The target is a DUF2069 domain-containing protein from the bacterial family Vibrionaceae. Its binding site is a largely helical surface of leucines and aromatic residues, bordered by loops that carry acidic side chains.

Target sequence: MPNSHAIDMAPTTKLWLRTAQIGHFALLAWVLLWHSVISPAAEINPWFLTIAWSVPLLFPIKGLLAQKPYTFAWANFILLLYFLHSLTLVYVDEGERALAIIELLITSITFISNTLYSRLRGRELGLKLKKLSEYKHEEEQRFGS

The starting design is a 74-residue minibinder with two helices: MVKIIMFLMKIYTTFKIIEIKRRYLRKRARRREEGGSEEEEEEDFEEVLRKLKIVPEINKFMLKILFKLHAYYQ

Structure prediction before any mutation:
Amino acid sequence: MPNSHAIDMAPTTKLWLRTAQIGHFALLAWVLLWHSVISPAAEINPWFLTIAWSVPLLFPIKGLLAQKPYTFAWANFILLLYFLHSLTLVYVDEGERALAIIELLITSITFISNTLYSRLRGRELGLKLKKLSEYKHEEEQRFGS
Amino acid sequence: MVKIIMFLMKIYTTFKIIEIKRRYLRKRARRREEGGSEEEEEEDFEEVLRKLKIVPEINKFMLKILFKLHAYYQ
């Protein structure tokens, strides 16, 4: 692992990273459990719904494990779908309301964590690039006179 | 991107309406076998449909807020 790059990460940023990773995988596990075991669809193929809600969550996993802040930012757009789904069921469907409340909580925590990690880590990496640019500019001024 | 999410949620609410209608028909048939009143089941069904009619506006409002929060903090 690139340990020298990890050293630039503040403890607060690392906390949000772990929370976001745990939240994303918890949401995936919950969706799998919900539509395959706890409340499988009666009127259509339960595997269709399980796959339909699971597949969008698979797309960001590689970037989440690689700790790329950009991935956490765009993963939030995927989470918006789950946020609206859970809110709709909480409001409308008493039969699955408890399941939807749990999805809403996991999604909300993950959304907040993704936002904070992407912002904090983006700032940390931006400051590193800015310092390198300033060093290069100072060398050019020294030789350009 | 917001429009794509709203489109997917519209498809989902359409399927949810179909599911709720089937649930209502099963409950109504059971109530007829038991000799009970069907009006309670119809009132419950109509209430859920009213909630589903409001859902698209709630979703639009929530997406505006969440998208603005996400964009502000990026």

All structures and changes in binding described here are computed predictions, not laboratory measurements.

At the start, Ile5, Leu8, Met9 and Tyr12 of the binder's first helix cover target Leu80, Leu81, Leu84 and His85. The second helix runs alongside, from binder Lys51 at target Tyr91 to binder His70 at target Phe77. Binder Arg22 and Arg26 form salt bridges with target Glu43, and binder Arg23 with target Asp93. Each trial mutates the parent sequence, meaning the best design so far.

## Trial 1: Positions 9, 59 and 66

Predicted affinity for the Met9His/Asn59Val/Leu66Met variant goes down sharply. In the parent sequence, Met9 lies against target Leu81, Leu84 and His85, Asn59 against Leu84, and Leu66 against Leu80 and Phe83. Polar histidine may suit this greasy patch poorly, but the variant has no reliable pose, and no single mutation can be blamed.

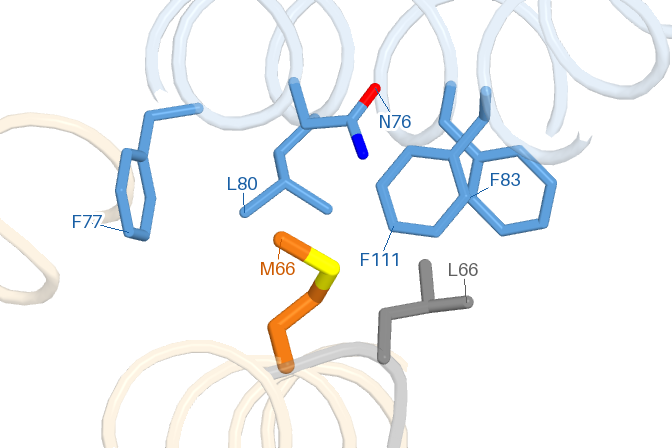
Leu66Met on the parent's pose near target Leu80 and Phe83, with the old side chain gray, the new one orange and target residues blue. Dashes in these pictures mark polar contacts in a single prediction; the text goes by what most predictions agree on, which may be fewer bonds.

## Trial 2: Position 5

Modelled affinity after Ile5Lys stands far below that of the parent sequence. Ile5 rests on target Leu80 and Leu81, and with lysine the binder cannot be placed with confidence. The likely cost is that of burying a charge among leucines.

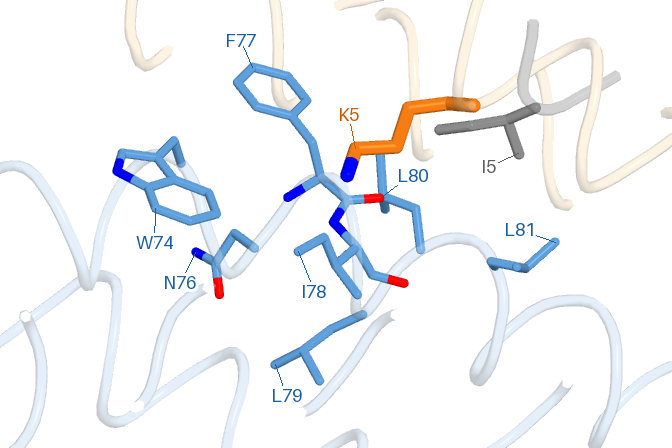
Ile5Lys on the parent's pose, near target Phe77, Leu80 and Leu81.

## Trial 3: Positions 5, 9 and 74

Given Ile5Lys/Met9Gly/Gln74Asn, the binder is expected to bind much worse. No dependable pose emerges, as with Ile5Lys alone. Any further cost of removing the Met9 side chain, or of shortening the one that hydrogen-bonds to target Ser118, is therefore masked.

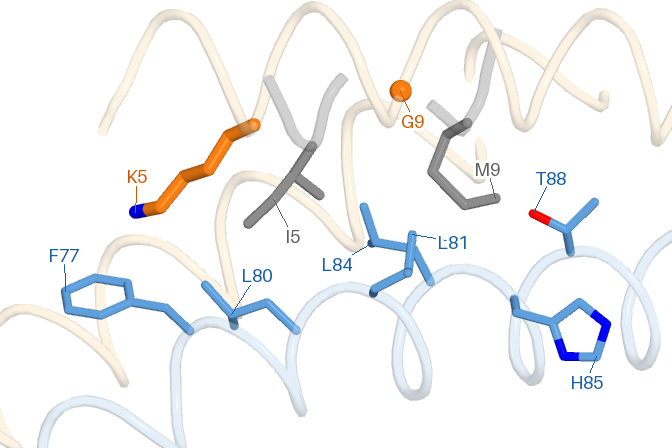
Ile5Lys/Met9Gly on the parent's pose, near target Leu80, Leu81 and Leu84.

## Trial 4: Position 15

As a result of Phe15Tyr, predicted affinity increases. Phe15, in the first helix, has no persistent partner, whereas tyrosine settles against target Ile44 and Leu49. The hydroxyl makes no identified hydrogen bond, so the gain probably comes from added packing at the interface's edge. Tyr15 is carried forward.

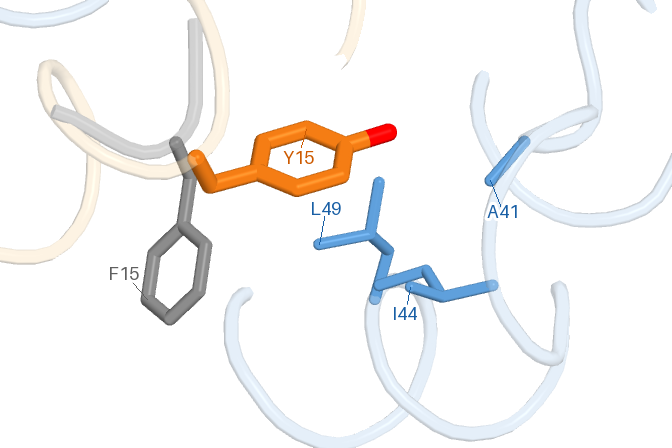
Phe15Tyr with target Ala41, Ile44 and Leu49.

## Trial 5: Position 69

Predicted affinity for the Leu69Gln variant falls steeply. Leu69, in the second helix, has no steady target contact, and glutamine only grazes target Thr115. Yet the binder shifts: its N-terminal residues gain contacts with target Trp74 and Phe77, while Met9 leaves target Leu81 and His85, and Tyr12 loses its hydrogen bond to His85. The local contacts do not explain this movement.

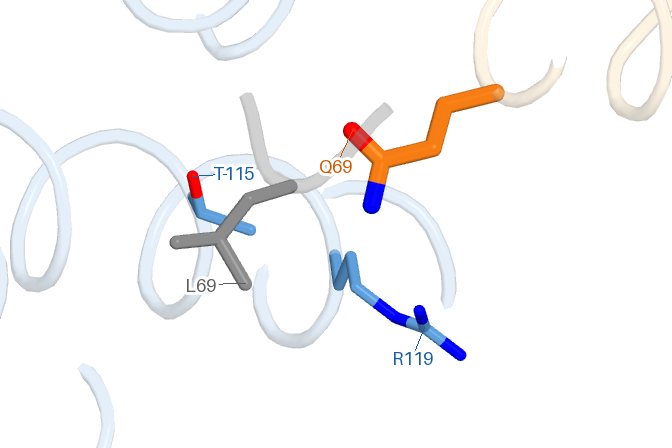
Leu69Gln near target Thr115 and Arg119, with the parent laid onto the new pose.

## Trial 6: Positions 13, 67 and 70

Computed affinity after Thr13Phe/Phe67Ser/His70Val stands far below that of the parent sequence. Thr13 only brushes target Thr88, but Phe67 and His70 both meet target Phe77, and His70 hydrogen-bonds to target Asn76 and the Ala73 backbone. The variant's pose is uncertain. Losing two rings and those bonds is a plausible cause, as is crowding at position 13.

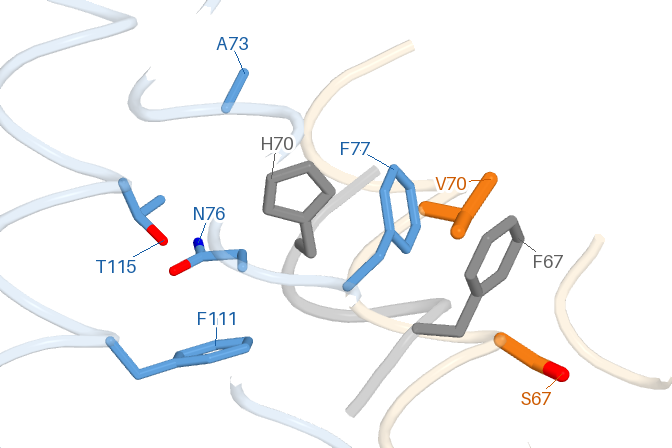
Phe67Ser/His70Val on the parent's pose, near target Ala73, Asn76 and Phe77.

## Trial 7: Positions 1, 55 and 63

With Met1Phe/Val55Arg/Leu63Ile, the binder is predicted to bind far more weakly. In the parent sequence, Met1 touches target Phe77, Val55 meets Thr88 and Tyr91, and Leu63 covers Leu80 and Leu84. Replacing compact valine with charged arginine is the most drastic change, but its effect is not isolated, and no trustworthy pose results.

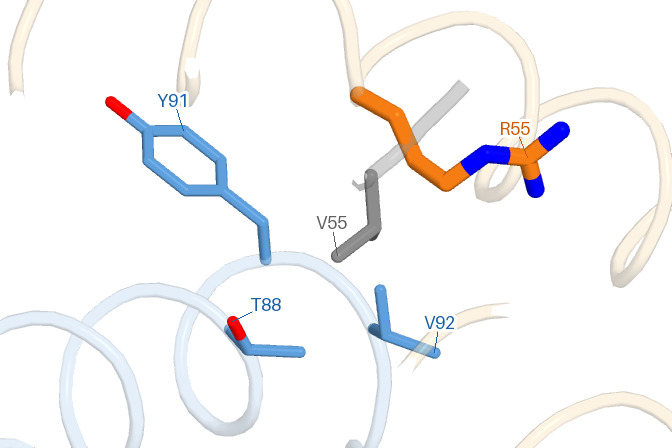
Val55Arg with target Thr88, Tyr91 and Val92.

## Trial 8: Position 19

As a result of Glu19Arg, modelled affinity decreases. Glu19 lies against target Glu43. Arginine keeps that contact and adds a hydrogen bond to target Ser39 and a salt bridge to Glu96, while binder Tyr15 gains target Ala41. However, binder Arg26 loses its bridge to Glu43, and binder Ile58 leaves target Tyr91. Another arginine on this basic stretch may disturb existing pairings.

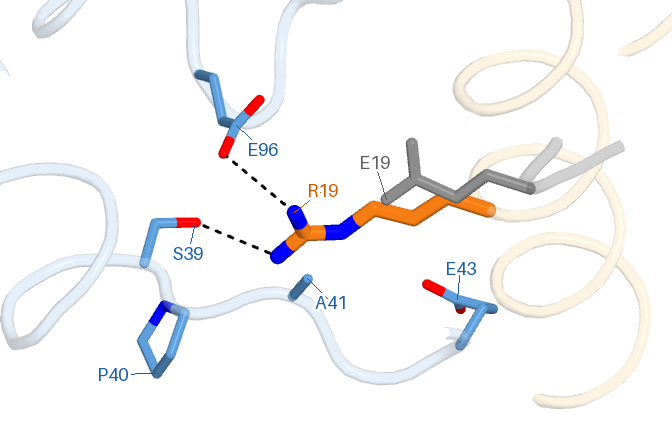
Glu19Arg with target Ser39, Glu43 and Glu96.

## Trial 9: Positions 48, 58 and 73

Predicted affinity for the Val48Pro/Ile58Phe/Tyr73Glu variant drops greatly. All three sit in the second helix, where Val48 skims target Val92, Ile58 meets Tyr91 and Tyr73 meets Thr115. The variant finds no convincing pose. Proline may distort the helix, and glutamate replaces an aromatic contact with a charge, but their effects cannot be separated.

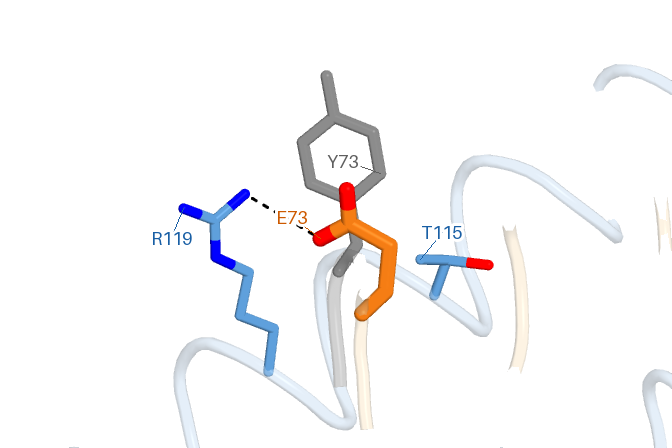
Tyr73Glu with target Thr115 and Arg119.

## Trial 10: Positions 15, 51 and 59

Expected affinity after Tyr15Asp/Lys51Met/Asn59Tyr lies far below that of the parent sequence. The mutations remove the ring that meets target Ile44 and Leu49, replace the lysine bonded to the target's Tyr91 backbone, and add bulk beside target Leu84. Any of these could contribute, and the new pose is too uncertain to interpret.

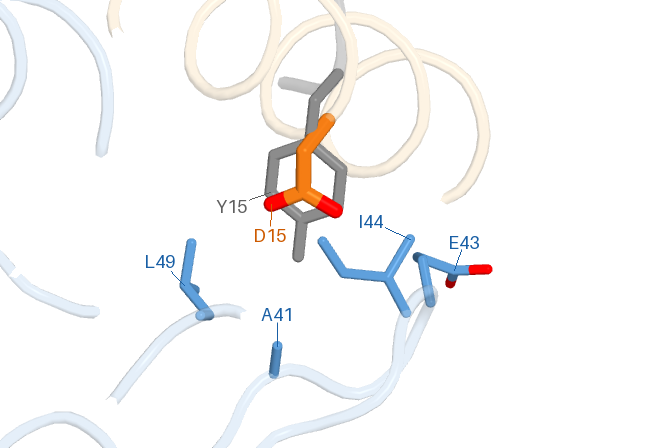
Tyr15Asp with target Glu43, Ile44 and Leu49.

## Trial 11: Position 74

If the binder is given Gln74Glu, it is expected to bind much worse. The terminal glutamine hydrogen-bonds to target Ser118, whereas glutamate holds no lasting contact, and binder Tyr12 also parts from target Leu89. Glutamate cannot donate a hydrogen bond and adds charge beside the terminal carboxylate, which may explain part of the loss.

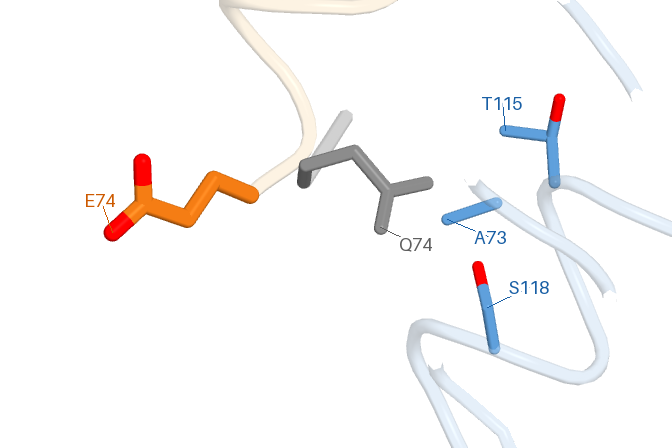
Gln74Glu with target Ala73, Thr115 and Ser118.

## Trial 12: Position 55

With Val55Met, predicted affinity holds about steady. Methionine keeps valine's contacts with target Thr88 and Tyr91, suggesting room for a longer nonpolar side chain. Binder Asn59 gains a hydrogen bond to Thr88, while binder Ile58 loses Tyr91. The mutation is not retained.

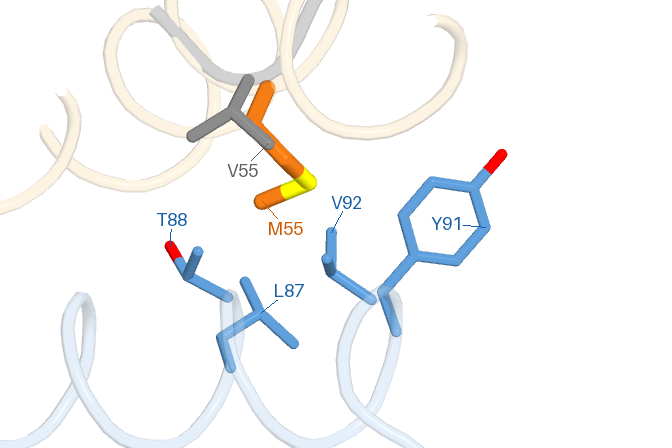
Val55Met with target Thr88 and Tyr91.

## Trial 13: Position 22

Predicted affinity for the Arg22Lys variant stays about the same. Lysine still touches target Glu43 but lacks arginine's salt bridge, and binder Tyr15 slips from target Leu49. This bridge seems dispensable, perhaps because binder Arg26 also pairs with Glu43. The parent sequence keeps Arg22.

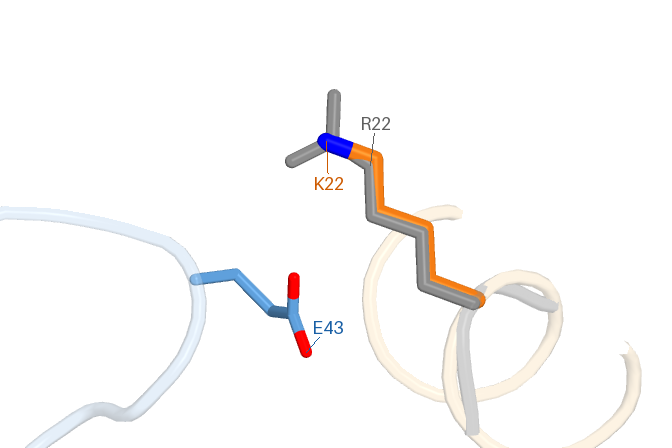
Arg22Lys with target Glu43.

## Trial 14: Positions 1, 9 and 55

Modelled affinity after Met1Leu/Met9Tyr/Val55Gln stands far below that of the parent sequence. The original residues meet target Phe77, the patch around Leu84, and Thr88 and Tyr91, respectively. A rigid tyrosine may not fit where methionine does, or glutamine may be too polar, but the variant cannot be reliably placed and neither change is tested alone.

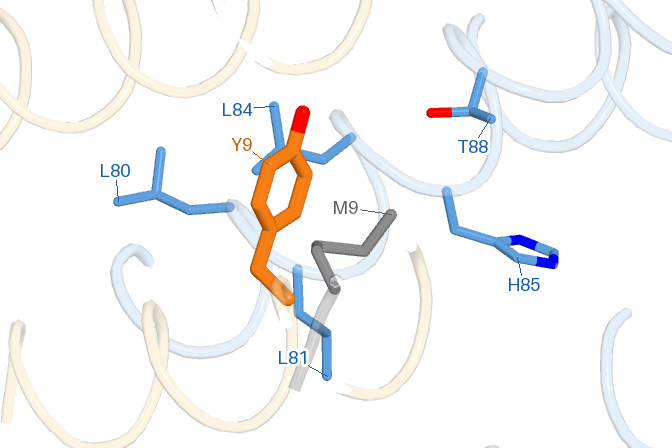
Met9Tyr on the parent's pose, near target Leu81, Leu84 and His85.

## Trial 15: Positions 19, 51 and 73

Given Glu19Pro/Lys51Ala/Tyr73Glu, the binder is predicted to bind far worse. Alanine is probably too short to keep Lys51's contacts with target Tyr91 and Val92, the ring against target Thr115 is gone, and proline may kink the first helix. With no credible pose, the cause remains unresolved.

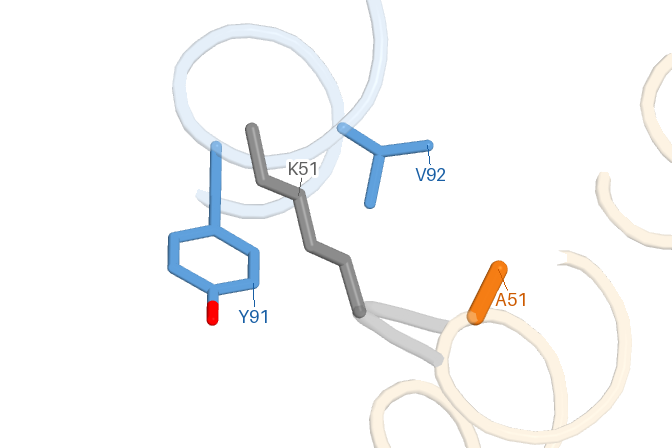
Lys51Ala with target Tyr91 and Val92.

## Trial 16: Positions 12, 16 and 65

As a result of Tyr12His/Lys16Arg/Ile65Val, predicted affinity increases greatly. His12 keeps tyrosine's packing with target Trp53 and His85, gives up Leu89 and the hydrogen bond to His85, and gains Leu84 and Thr88. Arg16 lies along target Thr88 and Leu89, without lysine's salt bridges to Asp93 and Glu96. Val65 lightly touches target Leu80, where Ile65 had no steady contact.

The binder also shifts. Met1 reaches target Trp74 and Ile20 reaches target Val92, while Ile5 trades target Leu80 for Phe77 and Met9 leaves target Leu81 and His85. The smaller ring at position 12 may let the helices seat better, though no mutation can be credited alone. All three are carried forward.

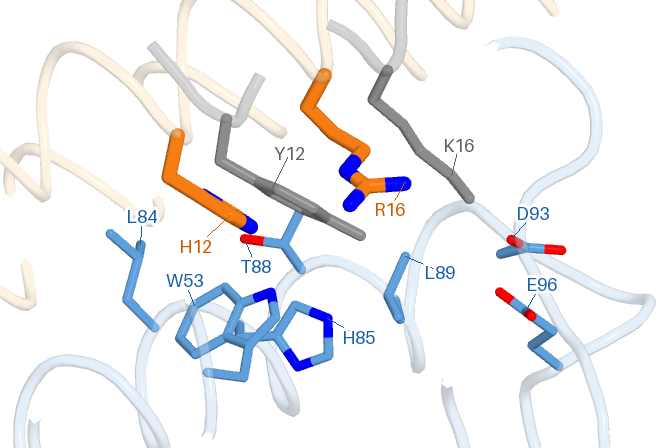
Tyr12His/Lys16Arg with target Trp53, Leu84, His85, Thr88 and Leu89.

## What the target asks of a binder

The best design carries Tyr12His/Phe15Tyr/Lys16Arg/Ile65Val. Its interface is confidently modelled, and its predicted binding is far better than at the start.

Final sequence: MVKIIMFLMKIHTTYRIIEIKRRYLRKRARRREEGGSEEEEEEDFEEVLRKLKIVPEINKFMLKVLFKLHAYYQ

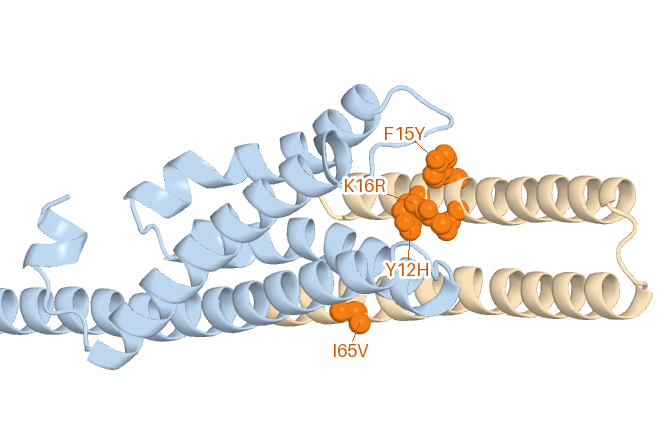
The final complex, with the target pale blue, the binder pale orange and the mutated side chains as orange spheres.

The predictions favor a nonpolar face over target Phe77, Leu80, Leu81 and Leu84, supplied by binder Met1, Ile5, Leu8, Met9, Met62, Leu66 and Leu69, with the rings of His70 and Tyr73 also meeting Phe77. Around target Thr88 they favor binder His12 and Arg16, tested only together with Val65, and valine or methionine at 55. Basic binder residues at 22, 23, 26 and 51 complement the acidic loops. Tyrosine at 15 and glutamine at 74 are preferred in single comparisons, although neither is a prominent contact in the final pose.

The predictions argue against lysine at 5, glutamine at 69, glutamate at 74 and arginine at 19, despite the last one's new salt bridge. Helical prolines and replacements for Met9 also look unfavorable, though that evidence comes only from combined mutations.